The starting design was a 93-residue helical minibinder that lay across the N-terminal helices of its target, a winged helix-turn-helix domain-containing protein from an unclassified Polynucleobacter. All structures and binding effects described here came from computational prediction, and none was measured.

Target sequence: MMQYLSVFEALGNQTRLNAFNFIYRSGQNGARPKDIIEQYGLDSGTLDFHLKKLMAVNLITLRKGGTKGRYFPNQDLPKGLNQLFAEELLPH

Starting binder sequence: SPEEDRELREIASRAVRAGRSFARNAEELPIDPSLRAAIERVKRAVRALRELLRDPDPVDPELVERILEYAYNALFGVPETDPRVEEALARAQ

Co-folded model of the target and the binder:
């Protein structure tokens, strides 16, 4: 029960939904925080706060290569995500 | 117990608010038919929870969890539907 509620509360914020969508569309390449900041005009502290919230509900994971990292969709998410958020599912 | 029912109703109220916020914000994403259908399923789940909250009888915890799972699976899962959830969705018409 609470696991479902916490996911909707995390995605009920526009910034977090946008960040999650960006990360999901980045797929296997992952998303750097600076690219998300540039896309949505965010400050880094605001984005860091929201990314931590998304990680807390297991929607994204952080993978580090040295001092910088990339965020990825959690690989354990059900396959339905490919049908909803994947750019390749759109016509064109 | 009355305390447990109050807590469950607060969970459902939080879910109504979160589900509405999600649906509103998700409509601003690039939309295709699958995303539109998922948003509509989330809206149906929100309406079902609102109808449960209007009922003075104690809310069934399993039904609330199944409605939340239905909304979650609209986004992330394979669509499977419990007959009790279908009844709640139909009553929330």

Binder helix 1 ran from target Met1 to Gln14, with Arg14 forming a salt bridge to target Glu9. Helix 3 lay alongside, placing Leu68, Glu69 and Tyr72 against target Tyr4, and Phe76 in a hydrophobic patch of target Val7, Leu11, Phe20, Leu59, Pro78 and Leu81. Target Phe8 sat among binder Ala18, Phe22, Val42, Ala71 and Leu75. Each round made swaps in the best design so far and was judged against it.

In round 1, L68F/F76M was predicted to impair binding severely. Binder Phe68 kept the leucine's contact with target Tyr4, but Met76 only grazed target Leu59, Asn74 and Leu77. Binder Glu65 also lost its hydrogen bond to the target Met1 backbone. A flexible methionine probably covered the hydrophobic patch less well than a broad ring, although the swaps were not tested separately.

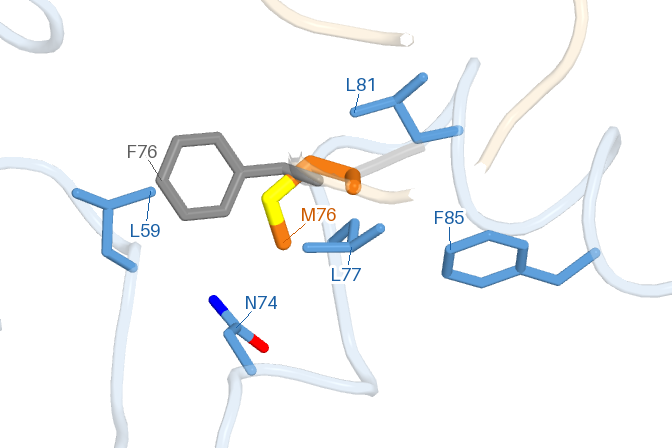
F76M near target Leu59, Asn74 and Leu77, with the old binder laid onto the new pose (old side chain gray, new orange, target residues blue). Throughout, dashed lines are the polar contacts of just the one model drawn; a bond that most other predictions lack is treated as absent in the text.

Round 2 tried E28L/A74F, and the predicted effect was strongly negative. Leucine could not make the hydrogen bond that binder Glu28 had formed with target Gln14. Binder Ala74 had just reached target Leu84, yet the larger Phe74 found no lasting partner, and the binder shifted on the target.

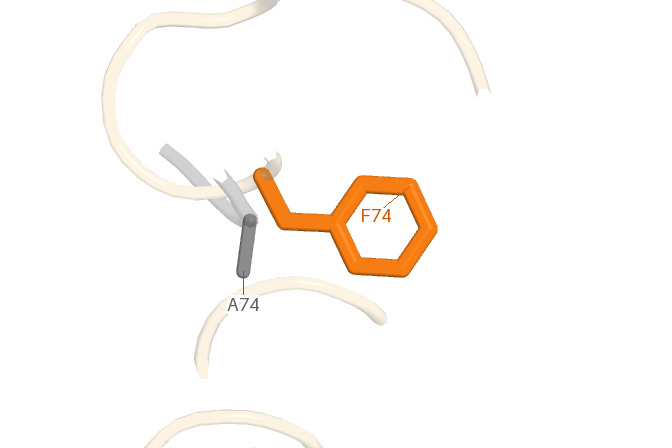
A74F, with the old binder superimposed on the new pose.

In round 3, E65Y/E69F/F76M was predicted to be highly deleterious. The swaps removed the binder glutamates that hydrogen-bonded to target Met1 and Tyr4, along with the Phe76 ring. The variant could not be placed reliably, so its new contacts were unknown.

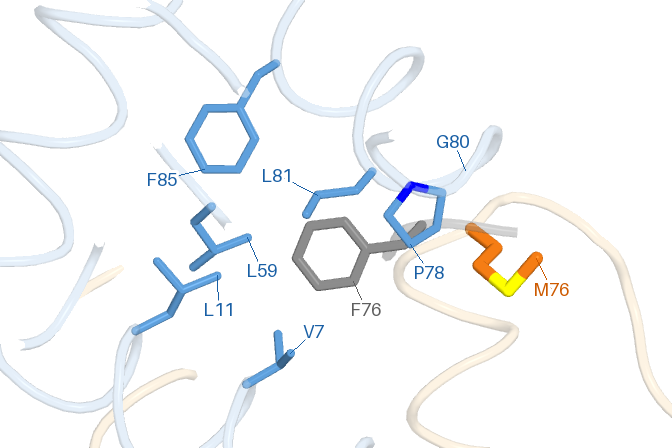
F76M among target Val7, Leu11, Leu59 and Pro78.

Round 4, A26N/F76L, had a large negative predicted effect. Binder Ala26, at the fringe of target Leu17, became polar, while position 76 stayed hydrophobic but became smaller. No dependable complex emerged, so poorer coverage of the target's nonpolar surface was only a possible explanation.

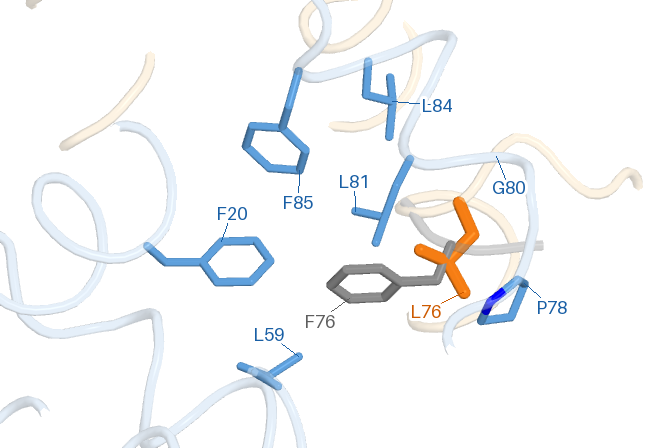
F76L near target Phe20, Leu59 and Pro78, with the variant laid onto the earlier pose.

R14N/V42M/V64F, in round 5, was predicted to impair binding greatly. Short, neutral Asn14 could not reproduce the salt bridge to target Glu9, and bulkier residues replaced the binder valines against target Phe8 and Met1. Lost charge pairing or crowding may have mattered, but the binding mode was unresolved.

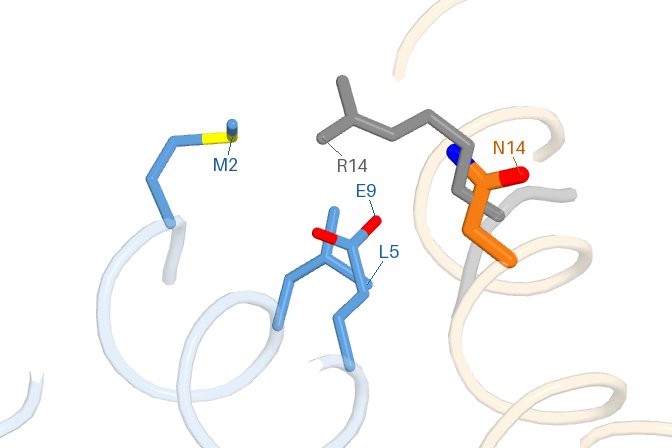
R14N beside target Met2, Leu5 and Glu9.

For round 6, E65K/E69N, the predicted effect was strongly negative. The binder's placement became uncertain even with Phe76 intact. Both new residues were polar, which suggested that the glutamates' charge, or their particular hydrogen bonds to target Met1 and Tyr4, mattered beyond polarity alone.

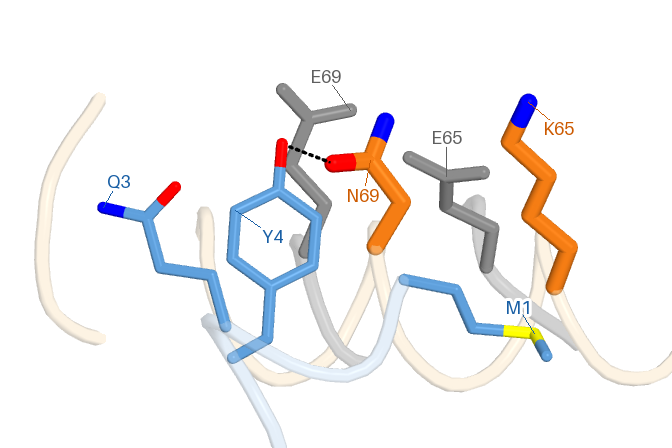
E65K/E69N with target Met1, Gln3 and Tyr4.

In round 7, L35Y/G77I was predicted to impair binding. Binder Leu35 had skimmed target Leu84, whereas Tyr35 packed against and hydrogen-bonded to target Asn21. Binder position 77 traded faint contacts with target Pro78 and Gly80 for one with Tyr24. The binder shifted, losing its hydrogen bond to target Gln14 and some packing on target Val7 and Leu84, which may have outweighed the gain.

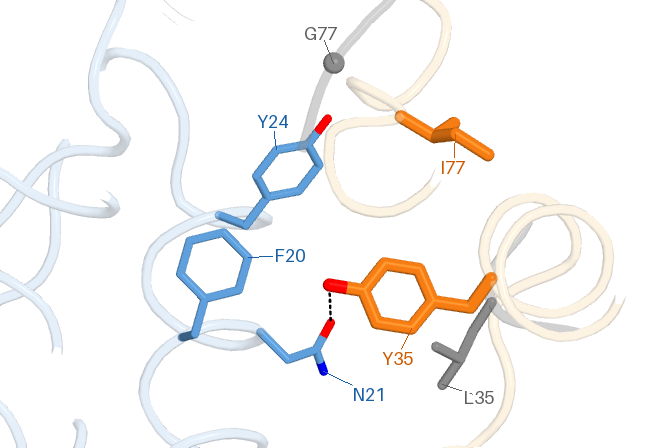
L35Y/G77I near target Phe20, Asn21 and Tyr24, with the old binder laid onto the new pose.

Round 8 introduced I11W/Y72M/G77Y, predicted to be severely deleterious. Binder Ile11 had rested on target Met1 and Met2, and binder Tyr72 on target Tyr4 and Val7. The swaps enlarged the former, took the ring from the latter and replaced a flexible loop glycine. Without a trustworthy structure, the cause remained open.

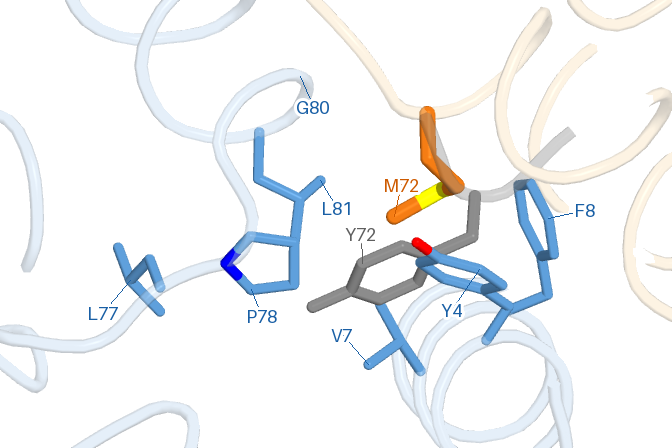
Y72M among target Tyr4, Val7, Phe8 and Pro78.

In round 9, A15K/L75F was predicted to impair binding sharply. A long, charged lysine replaced a small alanine near target Leu5, and a rigid ring replaced the leucine touching target Phe8 and Leu84. Either could have been hard to accommodate, though no reliable arrangement was found to show it.

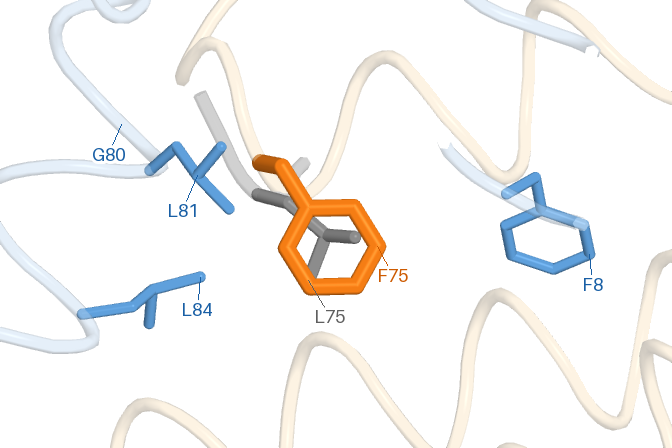
L75F with target Phe8, Leu81 and Leu84.

Round 10 tried N73L/L75M, which was predicted to improve binding. Binder Asn73 had lacked a steady partner, while Leu73 lay against target Pro78, whose nonpolar ring suits an aliphatic neighbor. Binder Met75 kept target Phe8 and exchanged Leu84 for Leu11. Elsewhere, binder Asp32 gained a salt bridge to target Arg25, binder Tyr72 reached target Pro78, and binder Phe76 gained target Tyr24 while leaving Val7 and Leu59. Neither swap could be credited alone, and both entered the best design so far.

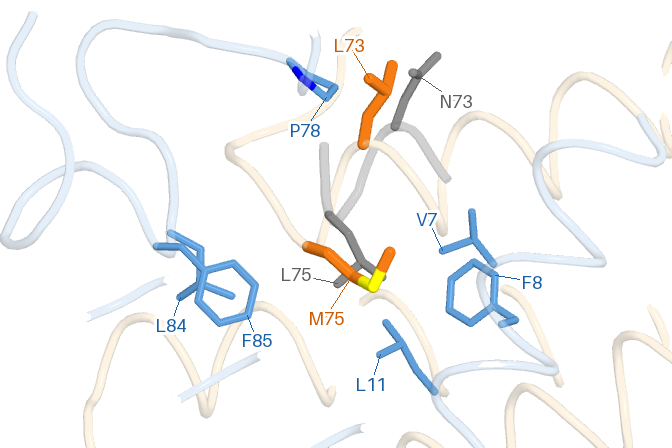
N73L/L75M near target Phe8, Leu11 and Pro78.

In round 11, the predicted effect of L35F/F76L was strongly negative. Binder position 35 made no stable contact before or after. Phe76 had covered target Phe20, Tyr24, Leu77 and Pro78, but Leu76 reached only Pro78 and Leu81, and the salt bridge to target Arg25 disappeared. Leucine seemed too small to span this patch.

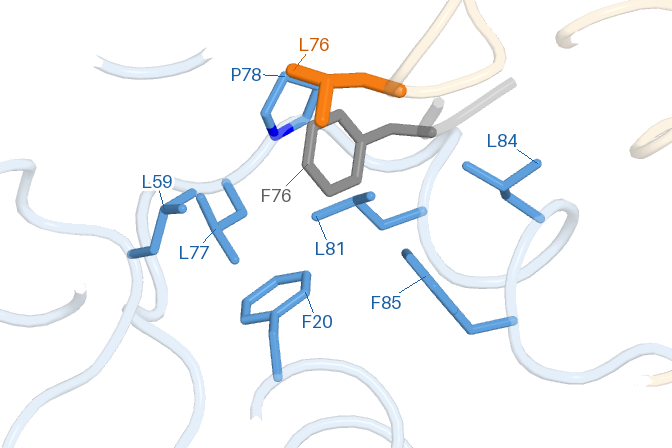
F76L among target Phe20, Leu77, Pro78 and Leu81.

Round 12, S34G/A71V, was predicted to be deleterious. Binder Val71 touched target Phe8 as alanine had, but the surrounding packing changed: binder Leu68 and Tyr72 gained that ring while Phe22 and Val42 lost it. Binder position 34 had no steady target contact, though glycine may have loosened helix 2. The contacts did not settle the cause.

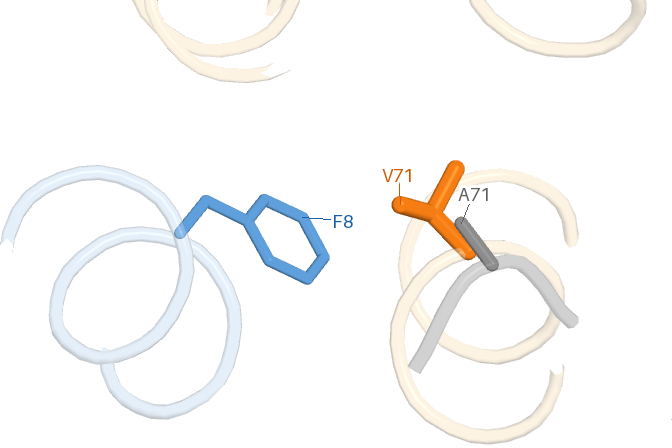
A71V beside target Phe8.

A15L/N25S/F76T, in round 13, was predicted to impair binding severely. It added bulk near target Leu5, shortened the asparagine that hydrogen-bonded to the target Gly12 backbone, and replaced binder Phe76 with a small polar residue. No convincing complex was obtained, but threonine was unlikely to cover the surface the ring had.

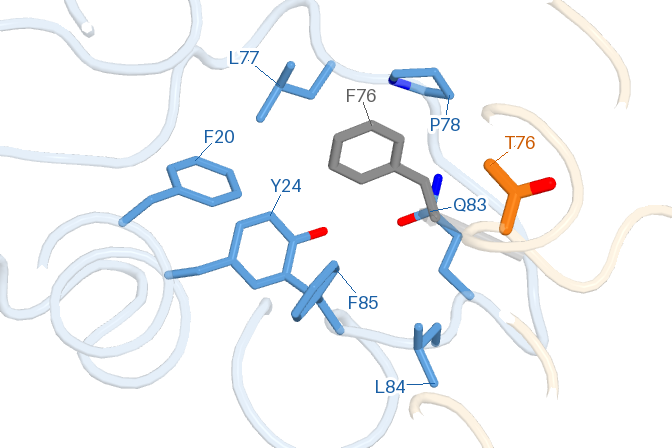
F76T near target Phe20, Tyr24 and Pro78, with the variant laid onto the earlier pose.

In round 14, R44E/G77N was predicted to be beneficial. Binder position 44 reversed charge without engaging the target. Gly77 had brushed target Asn82, and Asn77 lightly met target Gly80 and Leu81 as well, while binder Val78 gained packing on target Pro78. A better-seated loop was plausible, but these modest changes explained little. Both swaps were carried forward.

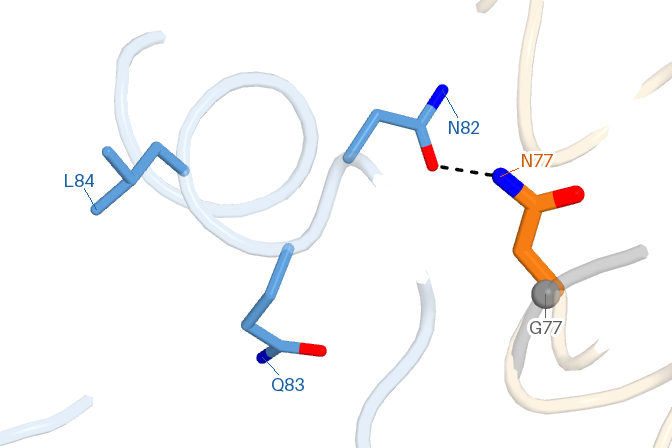
G77N with target Asn82, Gln83 and Leu84.

Round 15 tried I11P/L29W, with a large negative predicted effect. Binder Ile11 had packed against target Met1 and Met2, and binder Leu29 against target Leu17 and Asn21. Both replacements made only glancing contacts. Proline, lacking a backbone NH, may have disturbed helix 1, and tryptophan's extra bulk brought no extra packing.

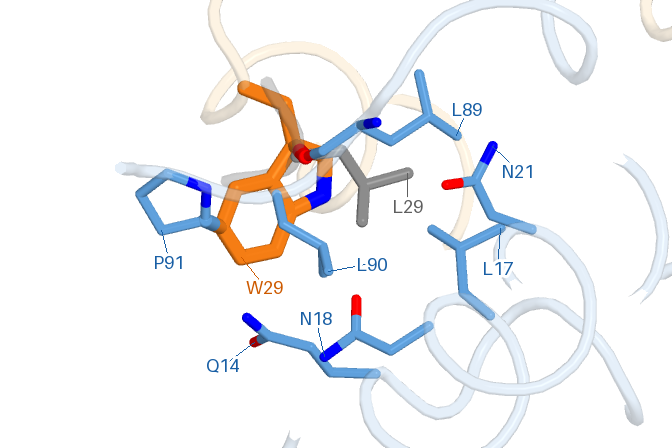
L29W near target Gln14, Leu17, Asn18 and Asn21.

In round 16, L68E/F76L was predicted to be highly deleterious. A charge replaced the binder leucine against target Tyr4. The other swap removed binder Phe76, which by then made a backbone hydrogen bond with target Gly80 besides its ring contacts. Lost hydrophobic packing was a reasonable guess, though the variant's position was uncertain.

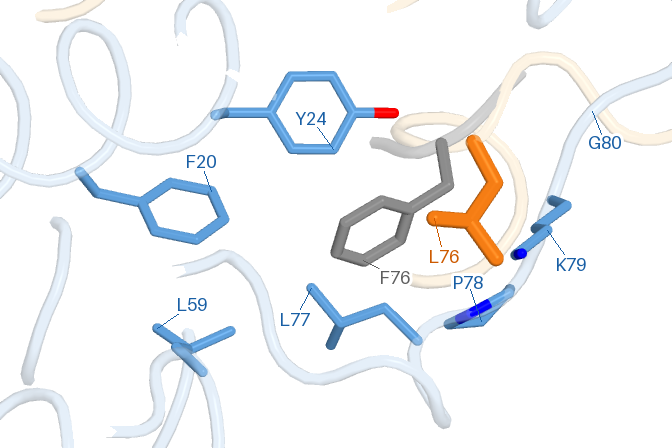
F76L near target Phe20, Tyr24, Pro78 and Gly80, with the variant laid onto the earlier pose.

Round 17, A18S/L68F/P83S, was predicted to impair binding greatly. Binder Ser18 kept alanine's contacts with target Phe8 and Glu9, Phe68 touched target Met1 as well as Tyr4, and binder position 83 stayed outside the interface. Binder Phe22 and Val42 lost target Phe8, with nothing new taking their place. L68F had also featured in round 1, making it a suspect without isolating it.

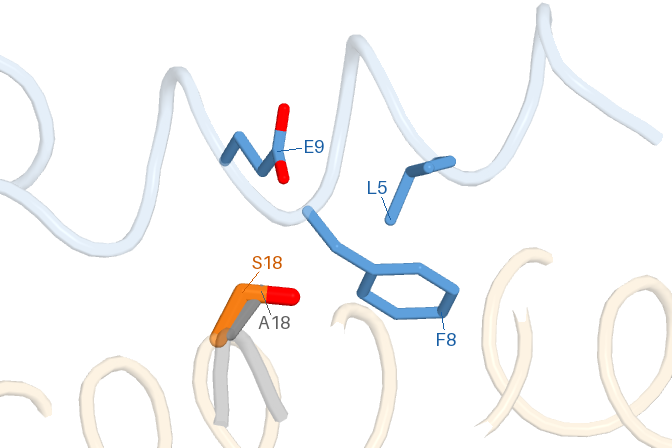
A18S beside target Leu5, Phe8 and Glu9.

Round 18, A18S/G19L/P79V, was predicted to improve binding. Binder Ser18 again kept target Phe8 and Glu9, while Val79 gave up proline's contact with target Leu81. Binder Gly19 had scarcely reached target Phe8, but Leu19 packed against it, joined by binder Ala15, Leu68 and Tyr72. Binder Phe22 and Val42 lost that ring here too, and Asn25 lost its hydrogen bond to target Gly12, so those contacts appeared dispensable. Fuller enclosure of Phe8 was a likely benefit, and leucine also favors a helix more than glycine does. All three swaps were kept.

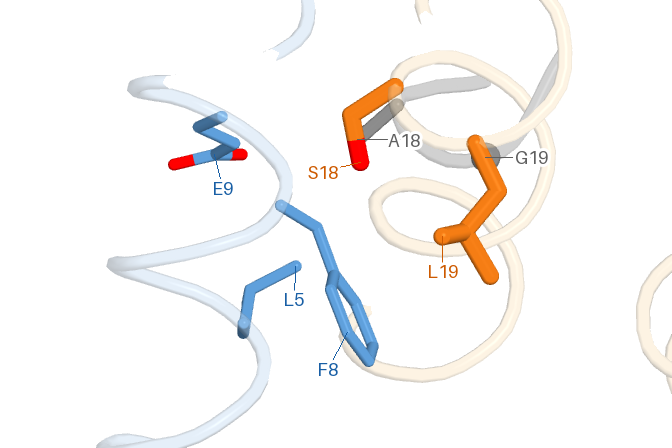
A18S/G19L beside target Leu5, Phe8 and Glu9.

The round 18 design was the best overall. It carried A18S/G19L/R44E/N73L/L75M/G77N/P79V, had a confidently modelled interface, and was predicted to bind far better than the starting design.

Final binder sequence: SPEEDRELREIASRAVRSLRSFARNAEELPIDPSLRAAIERVKEAVRALRELLRDPDPVDPELVERILEYAYLAMFNVVETDPRVEEALARAQ

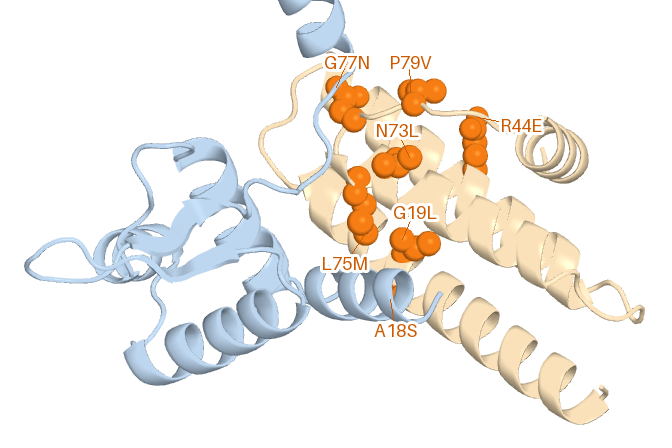
The whole final complex, with the target pale blue, the binder pale orange and side chains that differ from the start as orange spheres.

The predictions favored a binder that enclosed target Phe8 in mostly nonpolar side chains, with Leu19, Leu68, Tyr72 and Met75 providing bulk and small residues at 15, 18 and 71. They also favored phenylalanine at binder position 76, spanning target Phe20, Tyr24, Leu77 and Pro78, with binder Tyr72, Leu73 and Val78 adding cover on that proline. Every variant with methionine, leucine or threonine at 76 was predicted to bind much worse, although each carried other swaps.

Around this core, the preferred designs kept aliphatic Ile11 against target Met1 and Met2, and Leu29 against target Leu17 and Asn21. They retained Arg14 for target Glu9, and glutamates at 65 and 69 for target Met1 and Tyr4. Judging from combined swaps, the changes to avoid were losing these charged residues, putting proline within helix 1, adding charge at binder 15 or 68, and introducing aromatic rings where aliphatic side chains already fitted, as at binder 11, 29, 64, 68 and 75.